A binder to this site on a MerR-family transcriptional regulator from Cyanophyceae has two chemical jobs at once. It must cover leucine, methionine and aromatic side chains on a largely helical surface, and accommodate the charged residues among them, which are costly to take out of water without a partner. The binder here is a nanobody. Every structure and outcome below comes from prediction, and no affinity has been measured.

Target sequence: MISNLSLSSVVWSEAGDRLYSFEQVAYLTQTSVLLLERFARLGLIEPVGIMLRRQDMFRVVQIQRLHRDLNLNWVGAAMVLDMVTEIDQLKAQLRAYRAELQIRN

Starting nanobody: QVQLVESGGGLVQAGGSLRLSCTASGYIFDPLEMAWYRQAPGKERELVAAIFLGGRALYADSVKGRFTISRDNTKNTVSLQMDSLKPEDTAVYYCNANVEFGLFHSVKDFWGQGTQVTVSS

The predicted pose of the binder on its target:
Amino acid sequence: MISNLSLSSVVWSEAGDRLYSFEQVAYLTQTSVLLLERFARLGLIEPVGIMLRRQDMFRVVQIQRLHRDLNLNWVGAAMVLDMVTEIDQLKAQLRAYRAELQIRN
Amino acid sequence: QVQLVESGGGLVQAGGSLRLSCTASGYIFDPLEMAWYRQAPGKERELVAAIFLGGRALYADSVKGRFTISRDNTKNTVSLQMDSLKPEDTAVYYCNANVEFGLFHSVKDFWGQGTQVTVSS
């Protein structure tokens, strides 16, 4: 596939999210299109058509960091990332519930 | 808590130069992305330039070749060198940083208060 897309070009989704080509993400995150395609096949990122969302780009960086610094394989790094995200969501719910109880008292 | 402090705005003649600076603090990891946005009156906020953790940058087509974004991770500073300024560059410029909270999970965008850049004819 010929990739003549400007690395400075950014596309916007209908929802207002920045969308990047696989080539742009590979450039920005210092990875390869082949690795990003592998991440998509493994379900670690979720393309929108032939494009990636900004959050997928951050997720690639976070997975790479966990892989590099904690010696986790790709799937393990993604699992850790997902688990801490879930913990944060639960903590936020707990804080909201505690605030509601104080108002009722 | 994350704080962004902007400086360097002002009034300048067309064809002139300004250098904007923004210092970010209150985080554990270097921001994943730092950026400059601008908003002119009656317009939506638009991305001007962004620089990623590894130093690679993106620019809006309207500023490419005239503006240069850089970051210094040791001082947690992002700068925007603006050369060959035009009246249409007049806007409030906002610093933006995407910061990780906790160890390797939530990311959140933080914004500065903005600095006015006015380019007169």

Numbering runs sequentially along each chain and follows no antibody scheme. At the start, the nanobody's Glu33 in CDR1 forms salt bridges with target Arg18 and Arg54, while its Leu32, Glu33 and Asn98 lie against target Phe58. CDR2 covers the patch around target Leu28, and CDR3 reaches target Gln62, Arg65 and Asp88. Each mutant is made from the incumbent, the best design so far, and compared with it.

L58R+Y59D lowers computed binding. In CDR2, the nanobody's Leu58 rests on target Ser8, Tyr20 and Leu28, and its Tyr59 only grazes that serine. The mutant cannot be placed reliably, so its contacts are unknown. A charge probably suits the largely nonpolar surroundings of position 58 poorly, though either edit could be responsible. The starting design remains the incumbent.

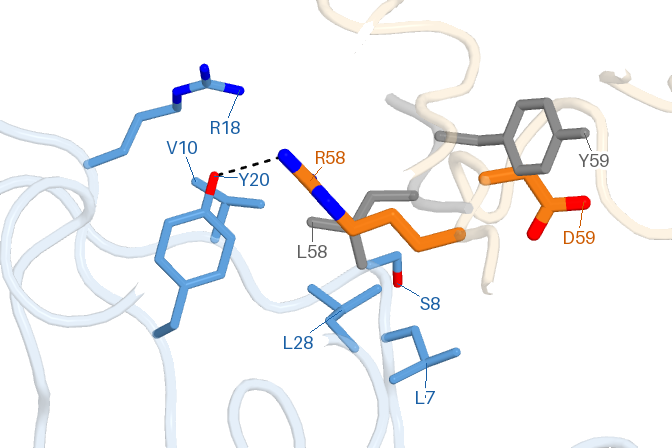
L58R+Y59D near target Ser8, Tyr20 and Leu28, with old side chains gray, new ones orange and target residues blue. The close-ups each come from a single predicted structure, whose polar contacts are dashed; the text goes by what most predictions agree on, which may be fewer bonds.

F52L+L58I raises computed binding. The nanobody's Phe52 spreads over target Leu28, Thr29, Met57, Phe58 and Val61, of which the smaller leucine keeps Leu28 and Met57. Ile58 retains target Tyr20 and Leu28 and trades Ser8 for Leu5 and Leu7. Target Leu7 also gains packing from framework Leu47 and a backbone-to-backbone hydrogen bond with binder Tyr59. Together, the edits seem to let the target's N-terminal loop settle alongside CDR2. Both are carried forward.

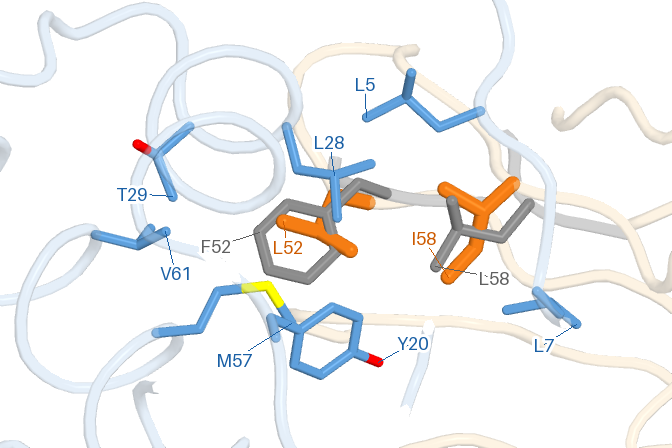
F52L+L58I among target Leu5, Leu7, Tyr20, Leu28 and Met57.

With L32W+I58Y+Y59R, computed binding goes down sharply. The incumbent's Leu32 touches target Phe58, its Ile58 sits among leucines and Tyr20 of the target, and its Tyr59 pairs with the backbone of target Leu5 and Leu7. No dependable arrangement emerges for the mutant. The larger rings may crowd sites that fit aliphatic side chains, and the edits are dropped.

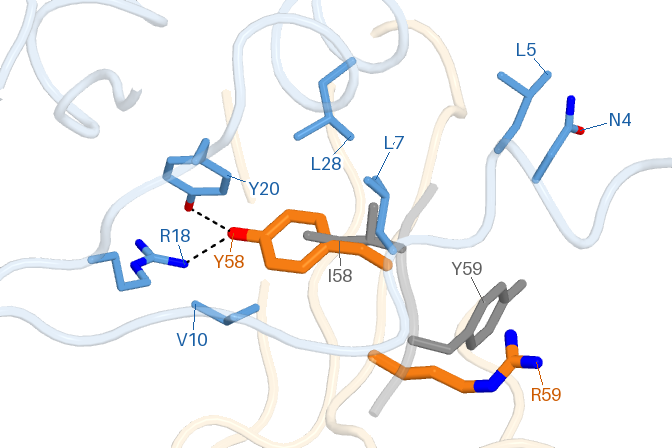
I58Y+Y59R beside target Leu5, Leu7, Tyr20 and Leu28.

F104Y+D109E leaves computed binding about level. In CDR3, Phe104 lies against target Val84, which the tyrosine hardly reaches. Glu109 preserves the aspartate's salt bridge to target Arg54, suggesting that either length of acid can serve. Binder Ile58 also loses touch with target Leu28. The incumbent stands.

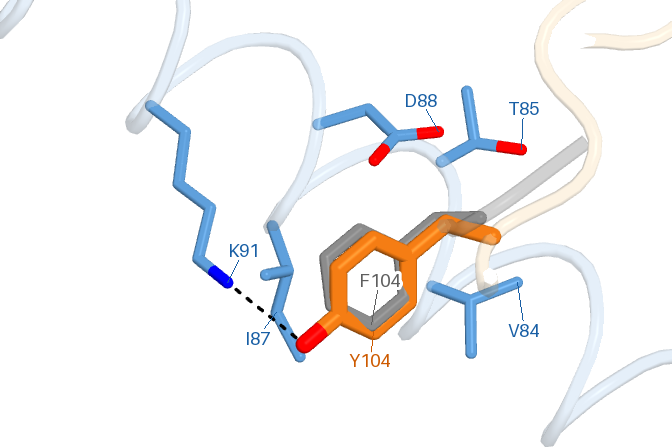
F104Y near target Val84, Ile87 and Asp88.

Computed binding falls steeply with E33D+R56Y. The incumbent's Glu33 bridges target Arg18 and Arg54, while its Arg56 hydrogen-bonds to the backbone of target Tyr27 and lies along Tyr27, Leu28 and Gln30. The mutant's placement is uncertain. Aspartate keeps the charge but may be too short for both arginines, and tyrosine may be unable to reproduce the backbone bond. Neither is kept.

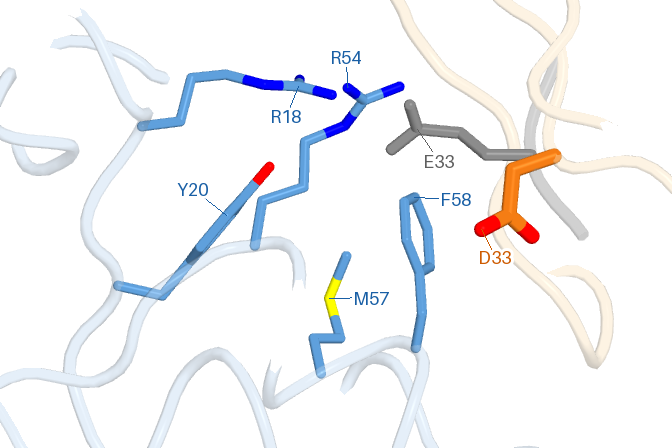
E33D laid onto the earlier design's pose, with target Arg18, Arg54 and Phe58.

N96Y+F101V+D109R takes computed binding far down and is discarded. Of these CDR3 residues, Asp109 forms a salt bridge with target Arg54, Asn96 brushes the same arginine, and Phe101 skims target Asp88. There is no trustworthy model of the new contacts. Replacing an acid with arginine next to a target arginine plausibly turns attraction into repulsion, and the added tyrosine may crowd the spot.

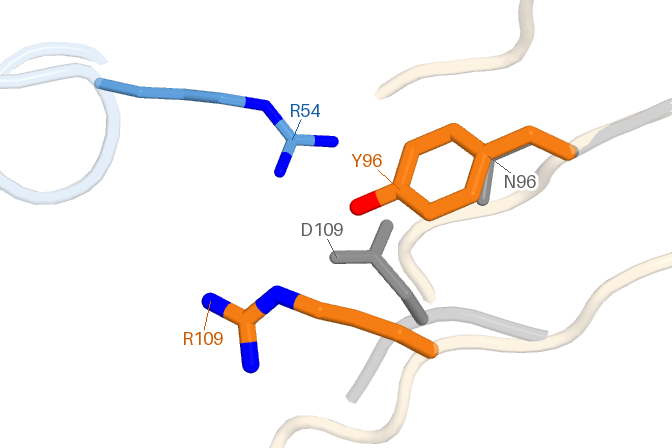
N96Y+D109R superimposed on the earlier pose, beside target Arg54.

L32P+L52M produces a large drop in computed binding. The nanobody's Leu32 covers target Phe58, and its Leu52 meets target Leu28 and Met57. Proline restricts the backbone and could reshape CDR1, while methionine is more flexible than leucine and may fit less snugly. With no reliable complex for the mutant, both ideas remain conjecture. The leucines stay.

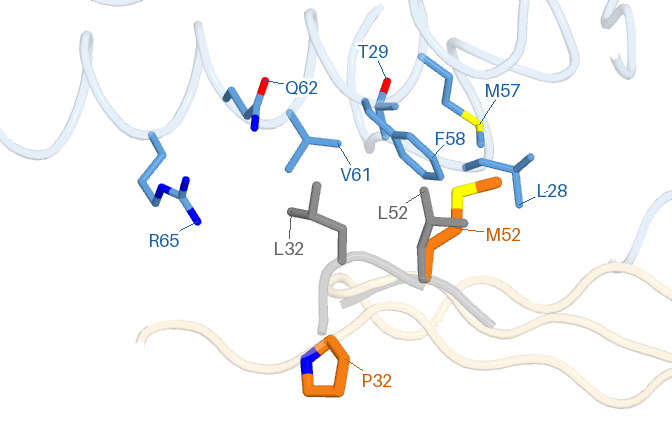
L32P+L52M laid onto the earlier pose, near target Leu28, Met57 and Phe58.

With D30L+G102R, computed binding goes up. Asp30 in CDR1 has no lasting target contact, whereas Leu30 leans on target Arg65. An arginine offers a hydrocarbon stem as well as a charge, which may explain why leucine suits it. Position 102 in CDR3 makes no steady contact as glycine or arginine, so the contacts do not reveal its part. The salt bridge from binder Asp109 to target Arg54 disappears, suggesting that it is dispensable. This mutant becomes the incumbent.

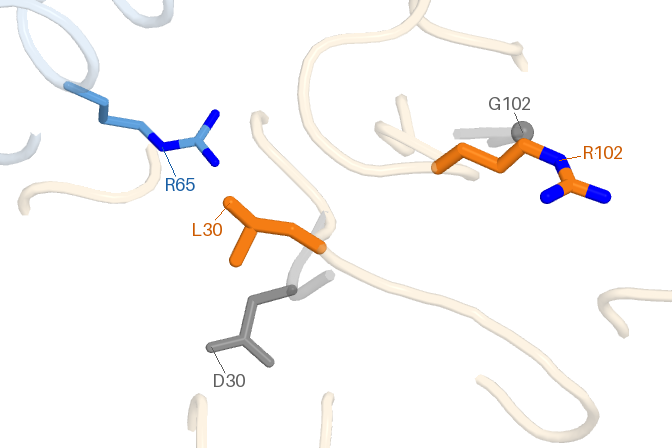
D30L+G102R shown with target Arg65.

L30Q+N96E+N98D sends computed binding down. Binder Gln30 scarcely reaches target Arg65, where the leucine rested. In CDR3, Glu96 turns a glancing contact with target Arg54 into a salt bridge, and Asp98 adds another while keeping the asparagine's contact with target Phe58. Binder Glu33 gains a hydrogen bond to target Tyr20, but CDR2 loses its packing on target Ser6 and its backbone bond to Leu5. The added charge pairs apparently fail to repay these losses and the cost of dehydrating the acids. The incumbent is unchanged.

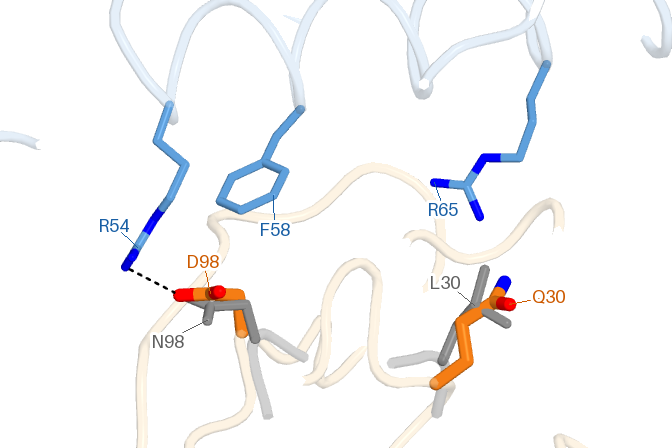
L30Q+N98D with target Arg54, Phe58 and Arg65.

N98Q+E100Q cuts computed binding by a wide margin. Binder Gln98 stays on target Phe58 and also touches Arg54. Gln100 keeps the glutamate's hydrogen bond to target Gln62 but, being neutral, forfeits the salt bridge to Arg65. Further along CDR3, Phe104 moves from target Arg65 and Leu81 to Val80 and Val84, and His105 loses its backbone bond to target Gln62. The charge at position 100 may help hold the loop in place, although that edit is not tested alone. Both edits are rejected.

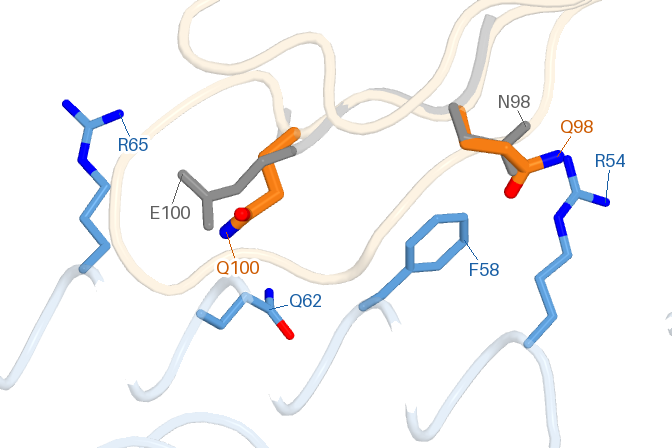
N98Q+E100Q facing target Arg54, Phe58, Gln62 and Arg65.

For I58F+N98Q, computed binding is far lower, and the incumbent stays. Its Ile58 nestles against target Leu5, Ser6, Leu7 and Tyr20, and its Asn98 against target Phe58. This mutant has no well-defined position on the target. Since the previous one holds a pose with Gln98, suspicion falls on the bulky ring at binder position 58, though glutamine may contribute to both declines.

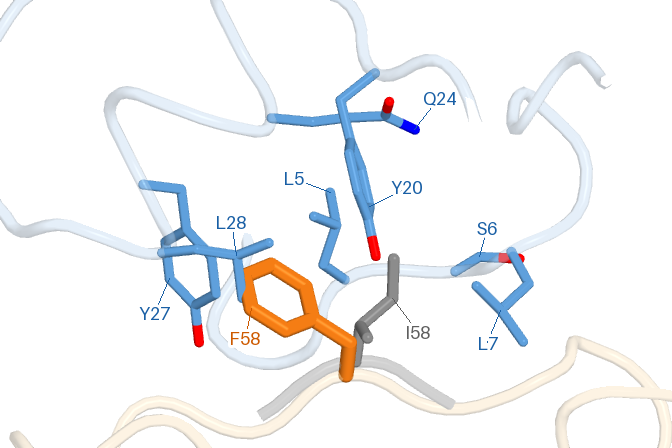
I58F overlaid on the earlier pose, among target Leu5, Leu7, Tyr20 and Leu28.

L52P+E100G brings computed binding down heavily. The edits remove the binder leucine that covers target Leu28 and Met57 and the glutamate that engages target Gln62 and Arg65. No convincing complex results. Beyond the missing side chains, proline could distort CDR2 and glycine could loosen CDR3. Neither edit survives.

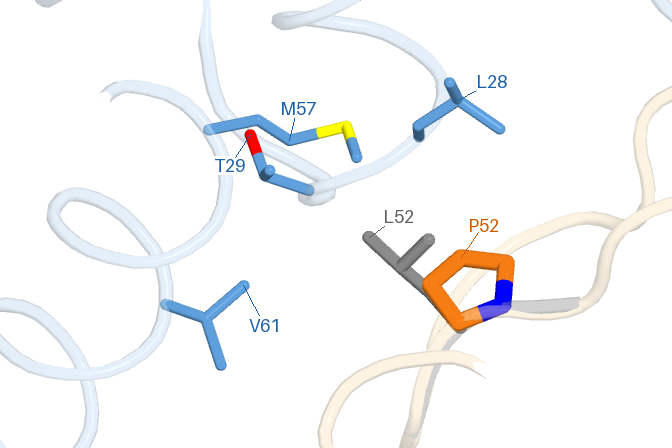
L52P laid onto the earlier pose, near target Leu28, Met57 and Val61.

Computed binding goes down a long way with G54D+V107T. Gly54 in CDR2 just reaches target Gln30, and Val107 in CDR3 sits on target Phe58. The new contacts cannot be assigned with confidence. Threonine is about valine's size but would offer a hydroxyl to a nonpolar ring, and the glycine may allow a turn that other residues make less easily. The incumbent holds.

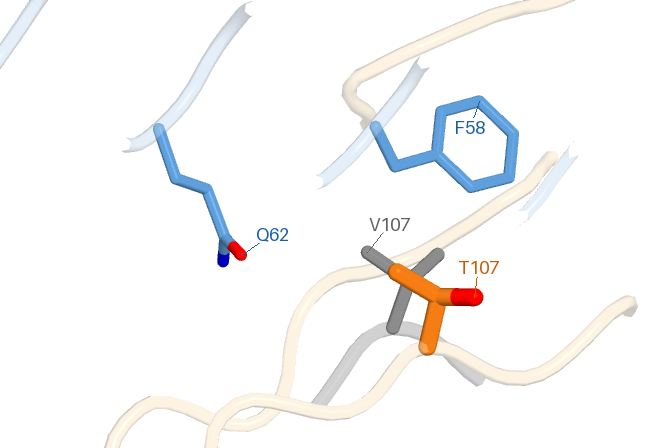
V107T superimposed on the earlier pose, beside target Phe58 and Gln62.

G54L+I58T+V107F greatly reduces computed binding and is set aside. It alters the same binder glycine near target Gln30 and valine on target Phe58, along with the isoleucine against the target's N-terminal loop. Again the pose is unresolved. Threonine probably weakens the nonpolar fit against that loop, and phenylalanine may be too large at position 107. Positions 54 and 107 change together in both mutants, so their effects cannot be separated.

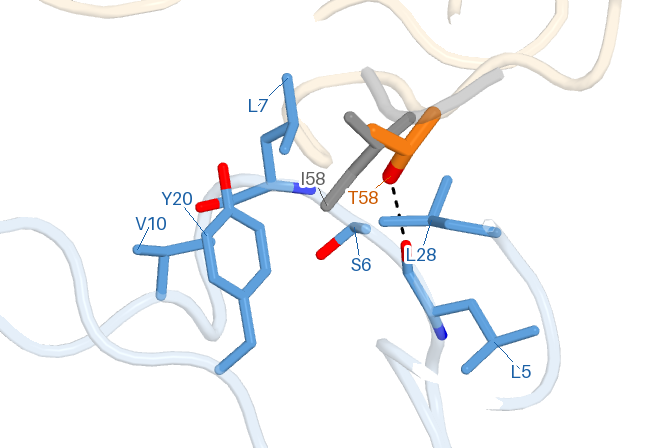
I58T among target Leu5, Leu7, Tyr20 and Leu28.

Under E33K+Y59H, computed binding plunges. The incumbent's Glu33 pairs with target Arg18 and Arg54, while its Tyr59 touches target Asn4 and bonds to the backbone of Leu5 and Leu7. The mutant cannot be confidently positioned. Histidine could in principle keep those backbone bonds, so a lysine facing two arginines is the likelier cause. The edits are not retained.

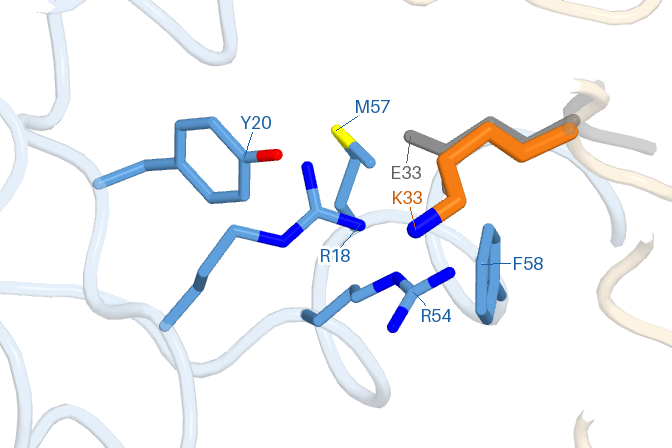
E33K overlaid on the earlier pose, with target Arg18, Arg54 and Phe58.

N96D+F104H moves computed binding down. Binder Asn96 lightly touches target Arg54, yet the aspartate finds no steady partner despite its complementary charge. The nanobody's Phe104 lies on target Arg65, Leu66 and Leu81, whereas the smaller, more polar histidine merely grazes Val84. That lost packing plausibly outweighs a new hydrogen bond from the binder's Gly54 backbone to target Gln30. The incumbent remains.

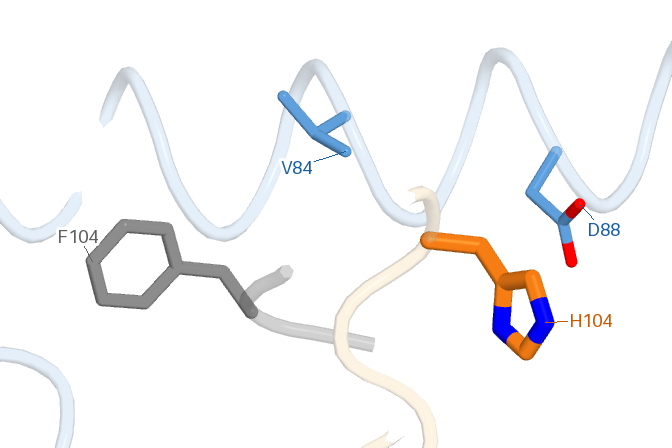
F104H near target Val84 and Asp88, with the old binder laid onto the new pose.

Computed binding declines with I58P+Y59W+F104Y. Binder Pro58 keeps target Leu5 and Leu7 but exchanges Ser6 and Tyr20 for Leu28. Trp59 preserves the backbone pairing, though target Asn4 loses both its packing there and its hydrogen bond with framework Lys64. Tyr104 stays on target Arg65 and Leu66, gives up Leu81 and hydrogen-bonds to Asp69. Further bonds join binder Gly54 to target Gln30 and binder Ser106 to target Asp88. These polar gains may not offset the altered fit around the N-terminal loop, and the mutant is dropped.

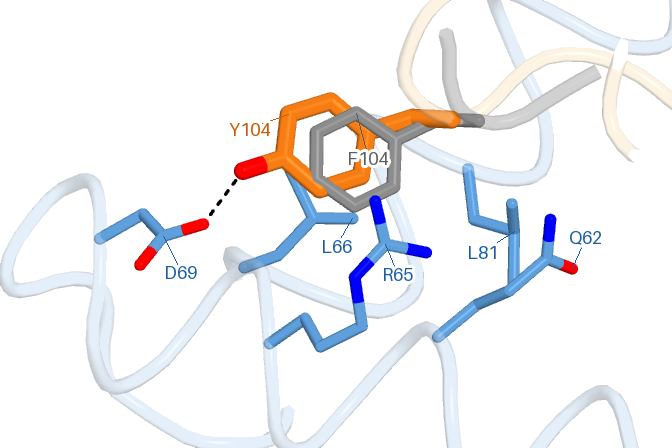
F104Y among target Arg65, Leu66, Asp69 and Leu81.

L53V+F101L+H105S sends computed binding up. Binder position 53 swaps a faint contact with target Arg65 for one with Val61, and position 101 has no steady contact before or after. Ser105 keeps the backbone bond to target Gln62 but gives up the histidine's contacts with Val84 and Asp88. Target Asp88 instead gains a salt bridge with binder Arg102 and a hydrogen bond with Ser106, while binder Phe104 leaves target Leu81. Smaller side chains may let CDR3 settle differently around the aspartate, but no single edit can be credited. All three are kept.

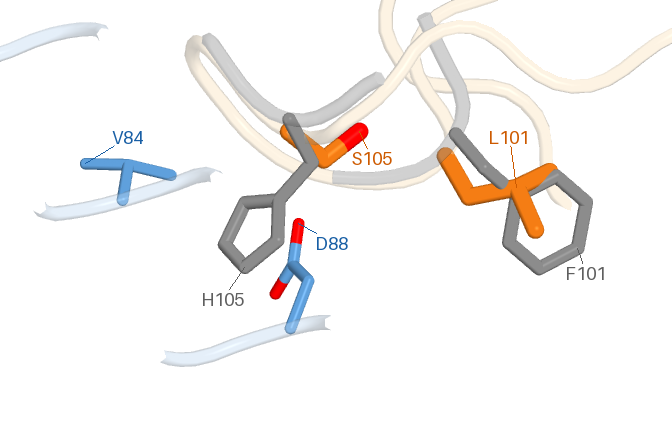
F101L+H105S near target Val84 and Asp88.

This mutant is the best design overall, carrying D30L+F52L+L53V+L58I+F101L+G102R+H105S. Its computed binding is far above that of the start, and its interface is predicted with moderate confidence.

Final nanobody: QVQLVESGGGLVQAGGSLRLSCTASGYIFLPLEMAWYRQAPGKERELVAAILVGGRAIYADSVKGRFTISRDNTKNTVSLQMDSLKPEDTAVYYCNANVELRLFSSVKDFWGQGTQVTVSS

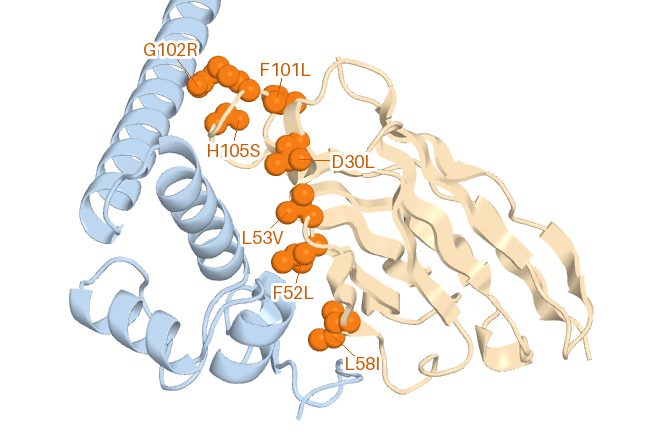
The whole final complex, with the target pale blue, the nanobody pale orange and side chains that differ from the start as orange spheres.

The predictions favor a binder with well-placed acids amid compact nonpolar side chains. Glutamate at binder position 33 serves target Arg18 and Arg54, and glutamate at 100 serves target Gln62 and Arg65. Binder Leu32, Asn98 and Val107 surround target Phe58. In CDR2, Leu52 covers target Leu28 and Met57, Arg56 bonds to the backbone of target Tyr27, and Ile58 and the backbone of residue 59 hold the target's N-terminal loop. Binder Leu30 and Phe104 supply nonpolar contact around target Arg65, while Arg102 and Ser106, with a small serine at 105, engage target Asp88.

Because the edits come in groups, these preferences are inferences. The predictions disfavor mutants that shorten or reverse the acid at binder position 33, remove the charge at 100, put proline at 32, 52 or 58, or bring aromatic or polar side chains to 58. They also favor leaving binder Gly54 and Val107 in place. Extra salt bridges and hydrogen bonds do not by themselves raise computed binding, particularly when contact with the target's N-terminal loop is lost along the way.